Engineer: The target is a molybdopterin oxidoreductase from Terrisporobacter.

Target sequence: MKKIFTCIICPNGCEVEVELKNNIIDNIEGATCKKGKEYVIQEISNPQRNIATSVKVLNGDLDIVSVRLNKSISKSMIFDVMKEIKTLEVKAPVKIGDIIKSNILNLDVDVIATKNIDSI

Starting nanobody: EVQLVESGGGLVQAGGSLRLFCAASGFIFRGYSMAWLRQAPGKRREWVALIGDNGITAYADSVKDRFTISRDNAKNTVSLQMNSLKPEDTAIYFCAREHGTSADLWGQGTQVTVSS

The structures and effects discussed here are a model's predictions, not measurements, and real binding may differ.

What does T101L do in the first round, numbering each chain sequentially?

Analyst: Predicted affinity is essentially unchanged, so the starting design remains the incumbent. In CDR3, Thr101 rests against the target's helical Glu38 and Gln42. Leucine keeps the Gln42 contact and adds a backbone hydrogen bond to it, but loses Glu38. Other contacts also go, including the salt bridge from binder Arg97 to target Asp108, so gains and losses may cancel.

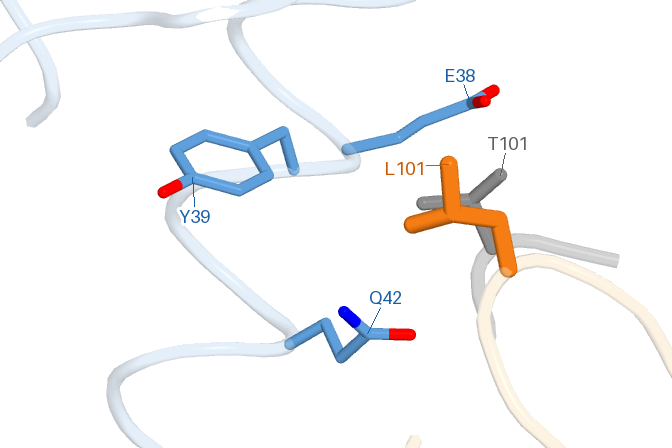
T101L beside target Glu38, Tyr39 and Gln42, with the old side chain gray, the new one orange and target residues blue. Here and below, any dashes link polar atoms that lie close in one sampled model; a bond that most other predictions lack is treated as absent in the text.

Engineer: What about G31E/G52Q?

Analyst: Predicted affinity is far lower, and the pair is dropped. Gly31 in CDR1 grazes the target's Asn46, Ser74 and Met77, while Gly52 in CDR2 grazes its Ser45. The variant cannot be placed reliably on the target. Larger side chains may not fit here, but this round cannot separate the two mutations.

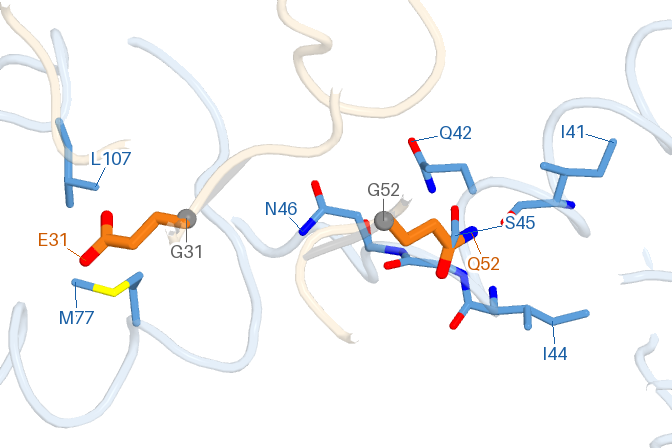
G31E/G52Q laid onto the incumbent's pose, near target Ser45, Asn46 and Met77.

Engineer: How does R97Y fare?

Analyst: It is computed to be unfavorable, so arginine stays. Arg97 in CDR3 pairs with the target's Asp108, although it also lies near the target's positive Lys71. Tyrosine finds no stable contact, and binder Asp53 and His99 lose their hold on target Asn46 and Lys71, respectively. Relieving the repulsion apparently does not repay those losses.

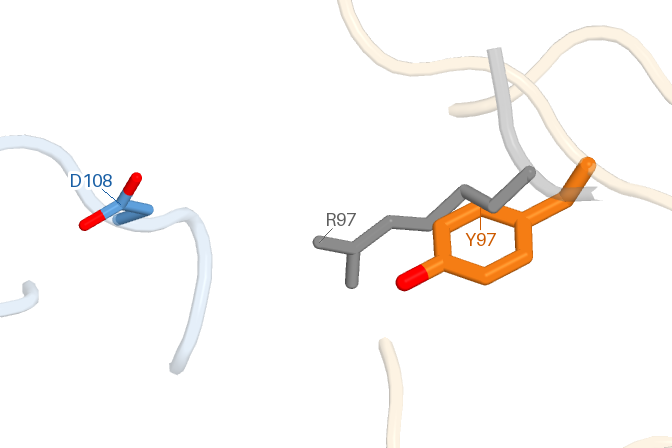
R97Y with target Asp108.

Engineer: And S33T?

Analyst: Predicted affinity holds about level, and the incumbent stands. Ser33 in CDR1 lies against the target's Asn46, whereas threonine hydrogen-bonds to it. The backbone of binder Gly31 also gains a bond to Asn46, while binder Asp53 loses its own. This looks more like an exchange of partners than a net gain.

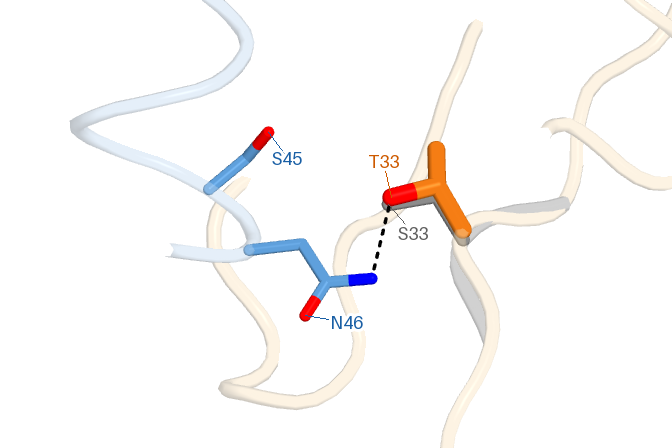
S33T beside target Ser45 and Asn46.

Engineer: What happens with I28T?

Analyst: Predicted affinity increases, making this the incumbent. Ile28 in CDR1 lies along the target loop of Leu105, Asn106 and Leu107, pairing backbones with Asn106. Threonine keeps that pairing, touches target Met77 and Leu107, and adds a hydrogen bond to the Leu105 backbone. It probably suits this spot because its hydroxyl can satisfy exposed backbone while its methyl group meets nonpolar neighbors.

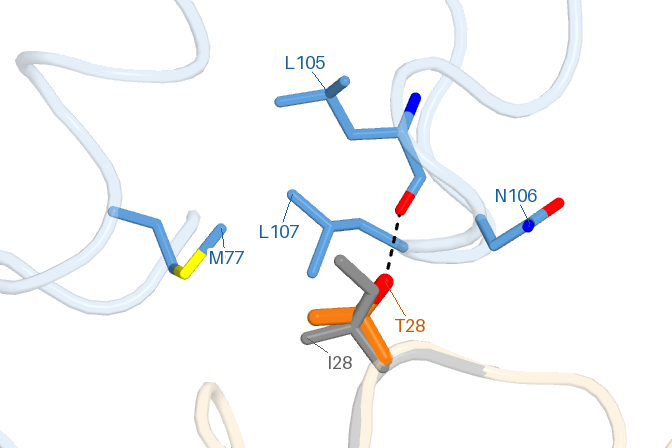
I28T among target Met77, Leu105, Asn106 and Leu107.

Engineer: What does T28V/L50I do from there?

Analyst: Predicted affinity decreases sharply, and neither is kept. Valine resembles threonine in shape but has no hydroxyl, and the bond to the target's Leu105 backbone disappears, along with the contact to its Met77. In CDR2, Leu50 leans on target Ile41, which isoleucine only brushes. The result fits a useful hydroxyl at position 28, though L50I could share the blame.

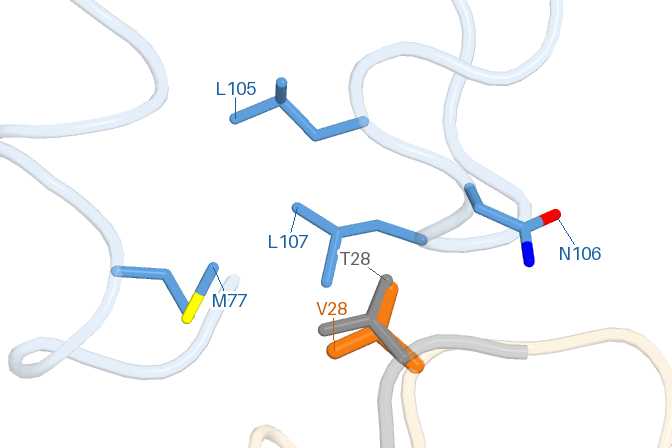
T28V with target Met77, Leu105, Asn106 and Leu107.

Engineer: What about G52D alone?

Analyst: It is computed to be strongly unfavorable, so glycine stays. Binder Gly52 only skims target Ser45, and with aspartate there is no dependable binding arrangement to inspect. A plausible reading is that CDR2 passes too close to the target to fit a side chain here, particularly a charged one.

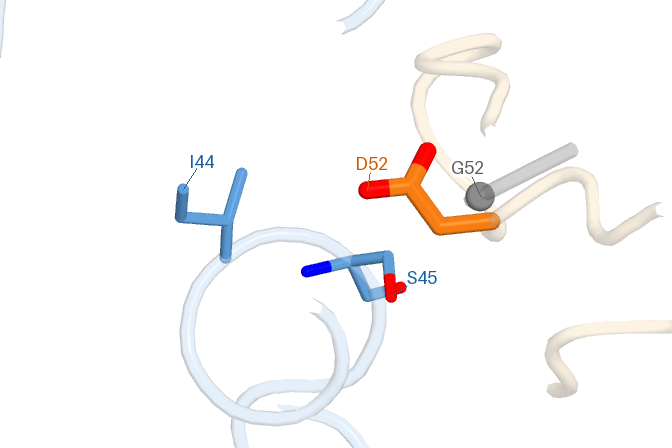
G52D near target Ile44 and Ser45.

Engineer: How does G31A/D53N/G100L/T101L compare?

Analyst: Predicted affinity is higher, and all four mutations enter the incumbent. Where glycine had little contact, binder Ala31 touches target Met77 and bonds through its backbone to target Asn46. Binder Asn53 preserves aspartate's hydrogen bonds to the target's Ser45 backbone, Asn46, Ser74 and Ser76, so that network seems not to need a charge.

In CDR3, Leu100 settles against target Gln42 and Gln48, which glycine hardly reached, and Leu101 adds target Ile41 to threonine's contacts. Both leucines bond through their backbones to Gln42. Fuller packing may explain the gain, but no single mutation can be credited, and T101L alone was neutral earlier.

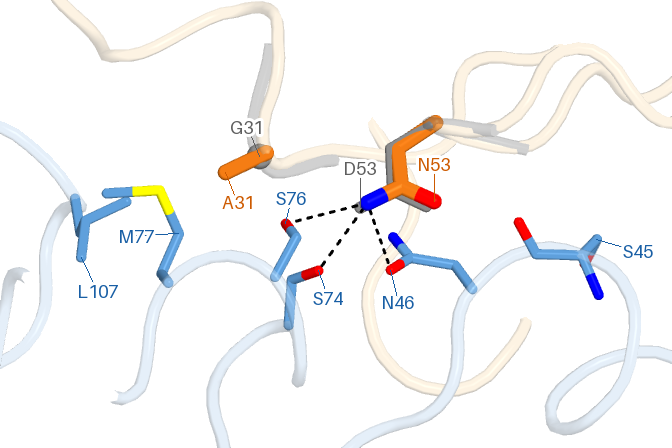
G31A/D53N with target Ser45, Asn46, Ser74, Ser76 and Met77.

Engineer: And R30L/Y32V/Y59P/L101F?

Analyst: There is little change in predicted affinity, so the incumbent stays. In CDR1, Leu30 largely gives up arginine's contact with target Met77, and Val32 loses tyrosine's packing and hydrogen bond with target Leu107. Pro59 in CDR2 still meets target Ile24. Binder Phe101 keeps target Glu38 and Ile41 but loses Gln42. Binder Ala58 gains contact with Ile41, yet the contacts do not really explain why the losses cost so little.

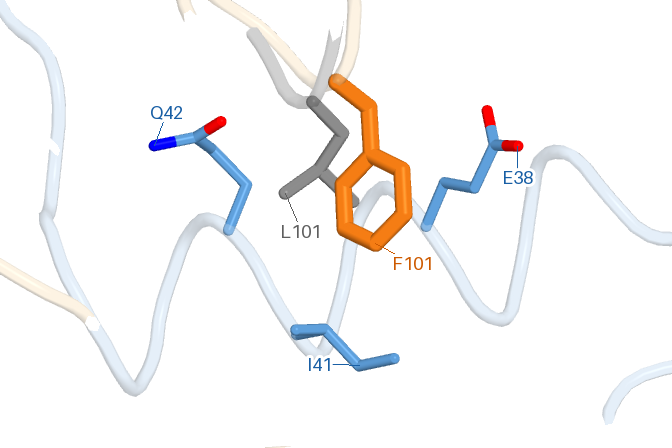
L101F beside target Glu38, Ile41 and Gln42.

Engineer: What does N54S do?

Analyst: Predicted affinity stays about the same, and the mutation is not adopted. Asn54 in CDR2 hydrogen-bonds to the target's Ile44 backbone and rests on its Ser45. The shorter serine scarcely reaches either, which suggests these contacts contribute little.

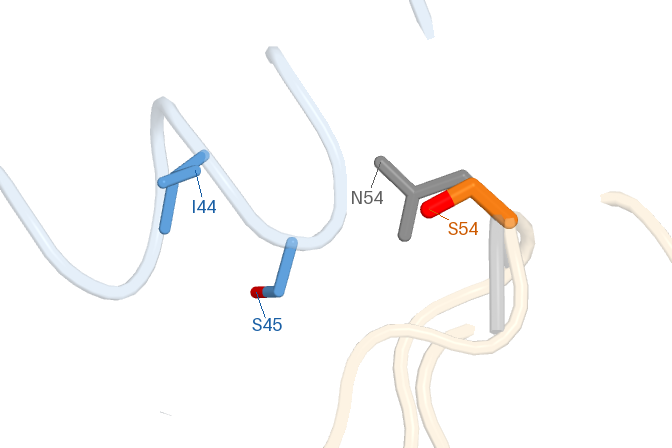
N54S with target Ile44 and Ser45.

Engineer: What comes of Y32F/S102R?

Analyst: The pair is computed to be favorable and joins the incumbent. Binder Phe32 still lies against target Leu107, but without the hydroxyl it cannot bond to that residue's backbone. In CDR3, Ser102 had no lasting contact, whereas arginine forms a salt bridge with Glu38 on the target helix. Elsewhere, binder Arg97 no longer sits close to target Lys71, while binder Asp104 approaches the like-charged target Asp108. The new salt bridge is a plausible source of the gain, although neither mutation is tested alone.

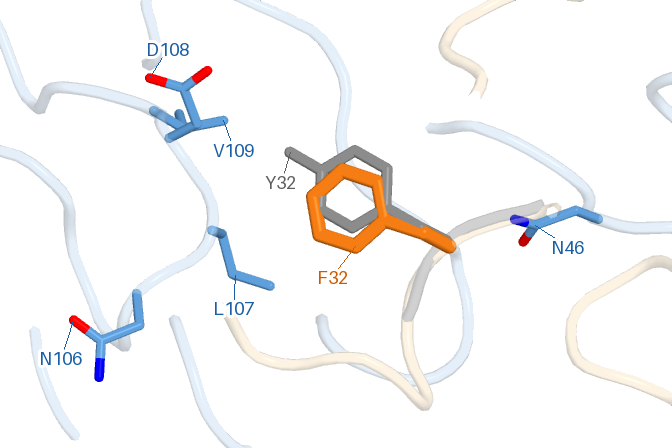
Y32F near target Asn46, Asn106, Leu107 and Asp108.

Engineer: How about F32L/I56L/T57W/L100N?

Analyst: Predicted affinity is much lower, and the set is discarded. In the incumbent, Phe32 meets target Leu107, Ile56 nestles among target Leu20, Asn23, Ile25, Ile44 and Ser45, Thr57 pairs backbones with target Asn23 and Ile25, and Leu100 covers target Gln42 and Gln48. The variant has no trustworthy placement. All three CDRs change at once, so the cause cannot be assigned.

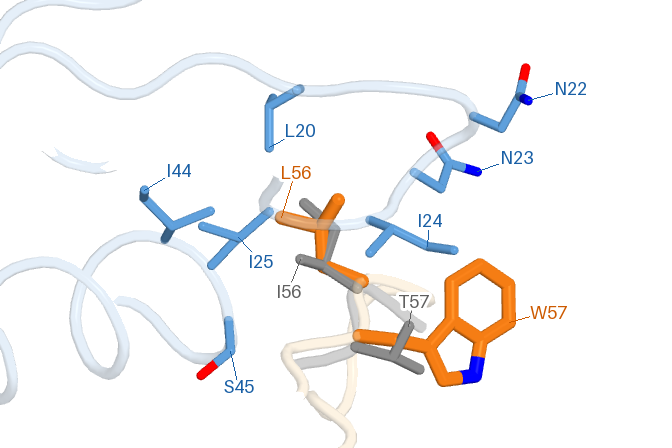
I56L/T57W with target Leu20, Asn23, Ile24, Ile25 and Ile44.

Engineer: And F27I/L50M/N53D/R102K?

Analyst: Predicted affinity decreases, leaving the incumbent in place. Binder Ile27, like phenylalanine, only grazes target Asn106. Binder Met50 gains contact with target Ser45, and binder Asp53 keeps asparagine's hydrogen bonds. The clearest loss is the salt bridge to target Glu38, which binder Lys102 fails to hold despite its charge. Arginine's longer reach and broad guanidinium group may matter, though the other mutations cloud that inference.

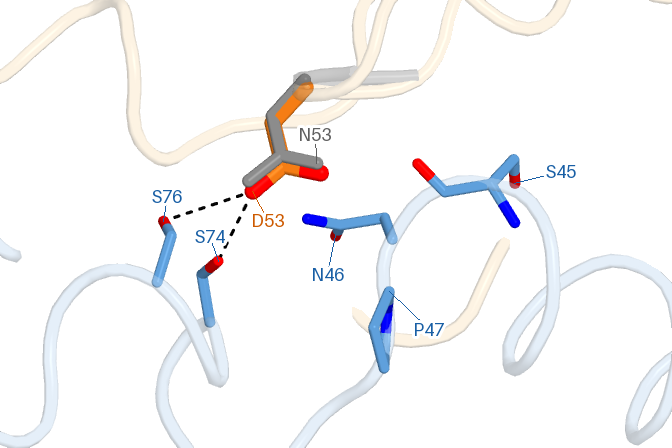
N53D among target Ser45, Asn46, Ser74 and Ser76.

Engineer: What happens with G52Y?

Analyst: Predicted affinity is far lower, so Gly52 is retained. Tyrosine presses against target Ile41 and Ser45, making more contact than glycine did. However, binder Asn53 loses its bonds to the target's Ser45 backbone and Ser76, and binder Ala31 loses its bond to target Asn46. The ring seems to wedge the neighboring network apart. A shortage of room would also fit the glutamine and aspartate variants.

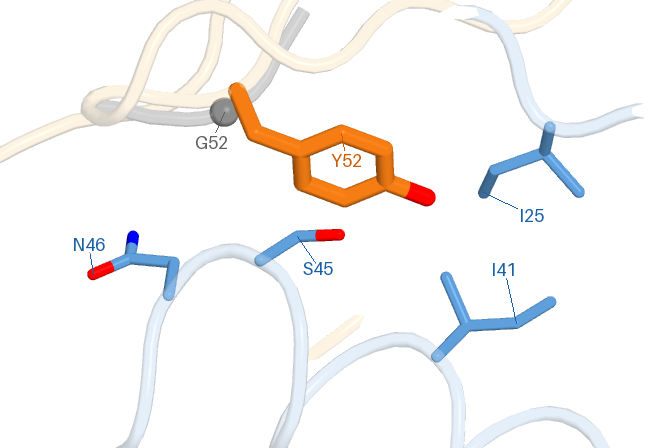
G52Y with target Ile25, Ile41, Ser45 and Asn46.

Engineer: How does S33G/I56Y fare?

Analyst: It is computed to be highly unfavorable and is set aside. Binder Gly33 lacks the hydroxyl with which serine now bonds to target Asn46. Binder Tyr56 touches the same target residues as isoleucine, including Leu20, Ile25 and Ile44. The lost bond or a poorer fit of the large ring could be responsible, but the contacts alone do not account for so large a drop.

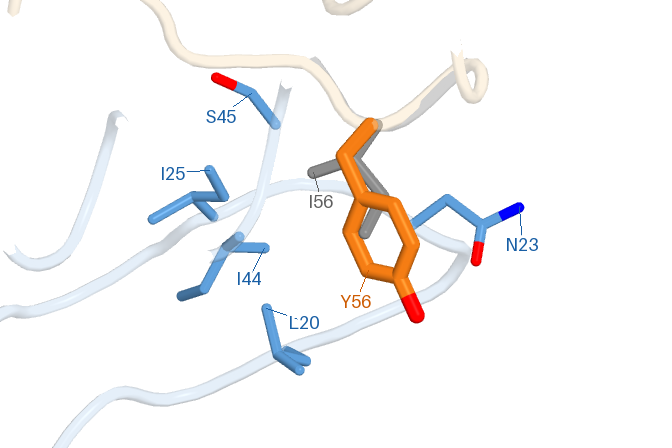
I56Y among target Leu20, Asn23, Ile25, Ile44 and Ser45.

Engineer: What about A31N/N53Q?

Analyst: Predicted affinity decreases steeply, and the incumbent stands. Binder Asn31 keeps alanine's contacts and also reaches the target's Ser74 backbone and Leu107. Binder Gln53, a methylene longer than asparagine, still bonds to target Ser45 and Ser76 but no longer to Asn46 or Ser74. Binder Phe32 and His99 also lose their packing with target Leu107 and Lys71, respectively. Either enlargement may disturb a closely fitted site.

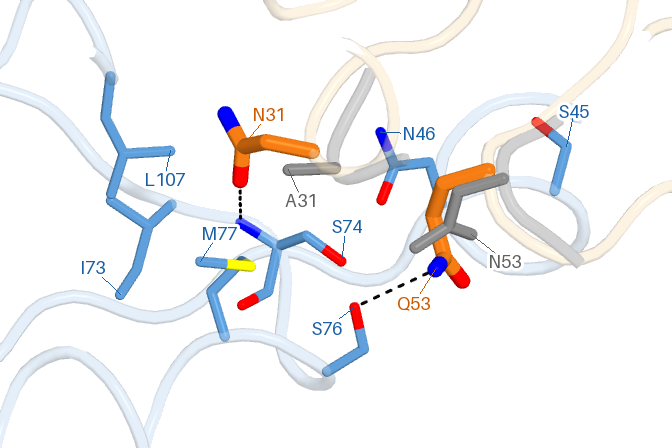
A31N/N53Q with target Asn46, Ser74, Ser76, Met77 and Leu107.

Engineer: Which design is best overall?

Analyst: The one carrying I28T/G31A/Y32F/D53N/G100L/T101L/S102R. Its predicted affinity is far higher than the starting design's, and its interface is modelled with confidence.

Final sequence: EVQLVESGGGLVQAGGSLRLFCAASGFTFRAFSMAWLRQAPGKRREWVALIGNNGITAYADSVKDRFTISRDNAKNTVSLQMNSLKPEDTAIYFCAREHLLRADLWGQGTQVTVSS

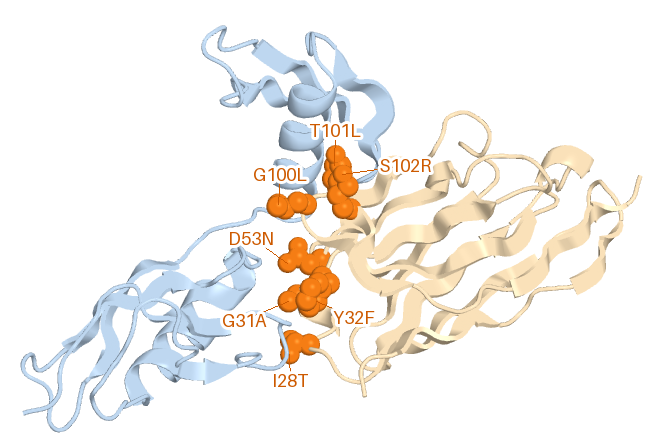
The whole final complex, with the target pale blue, the binder pale orange and side chains that differ from the start as orange spheres.

Engineer: So what does this target want from a binder?

Analyst: The predictions favor compact residues around the target's Ser45, Asn46, Ser74 and Ser76. On the binder, that means glycine at 52, asparagine or aspartate at 53, a small residue such as alanine at 31, and serine or threonine at 33. Binder Thr28 offers a hydroxyl to the target's Leu105 backbone, while Ile56 fills a largely nonpolar patch and the Thr57 backbone pairs along a target strand.

In CDR3, the favored design has leucines at 100 and 101 against the target helix, Arg102 facing target Glu38, and Arg97 facing target Asp108. Support for binder positions 31, 53, 56, 57, 100 and 102 comes only from combined mutations, so it is less certain. Positions 30, 32, 54, 59 and 101 appear to tolerate some change.

The predictions argue most clearly against adding a side chain at 52, and also against trading Arg97 for tyrosine. More tentatively, they discourage removing the hydroxyl at 28 or 33, enlarging 53 or 56, and using lysine at 102. Extra packing is not expected to help if it displaces the central hydrogen bonds.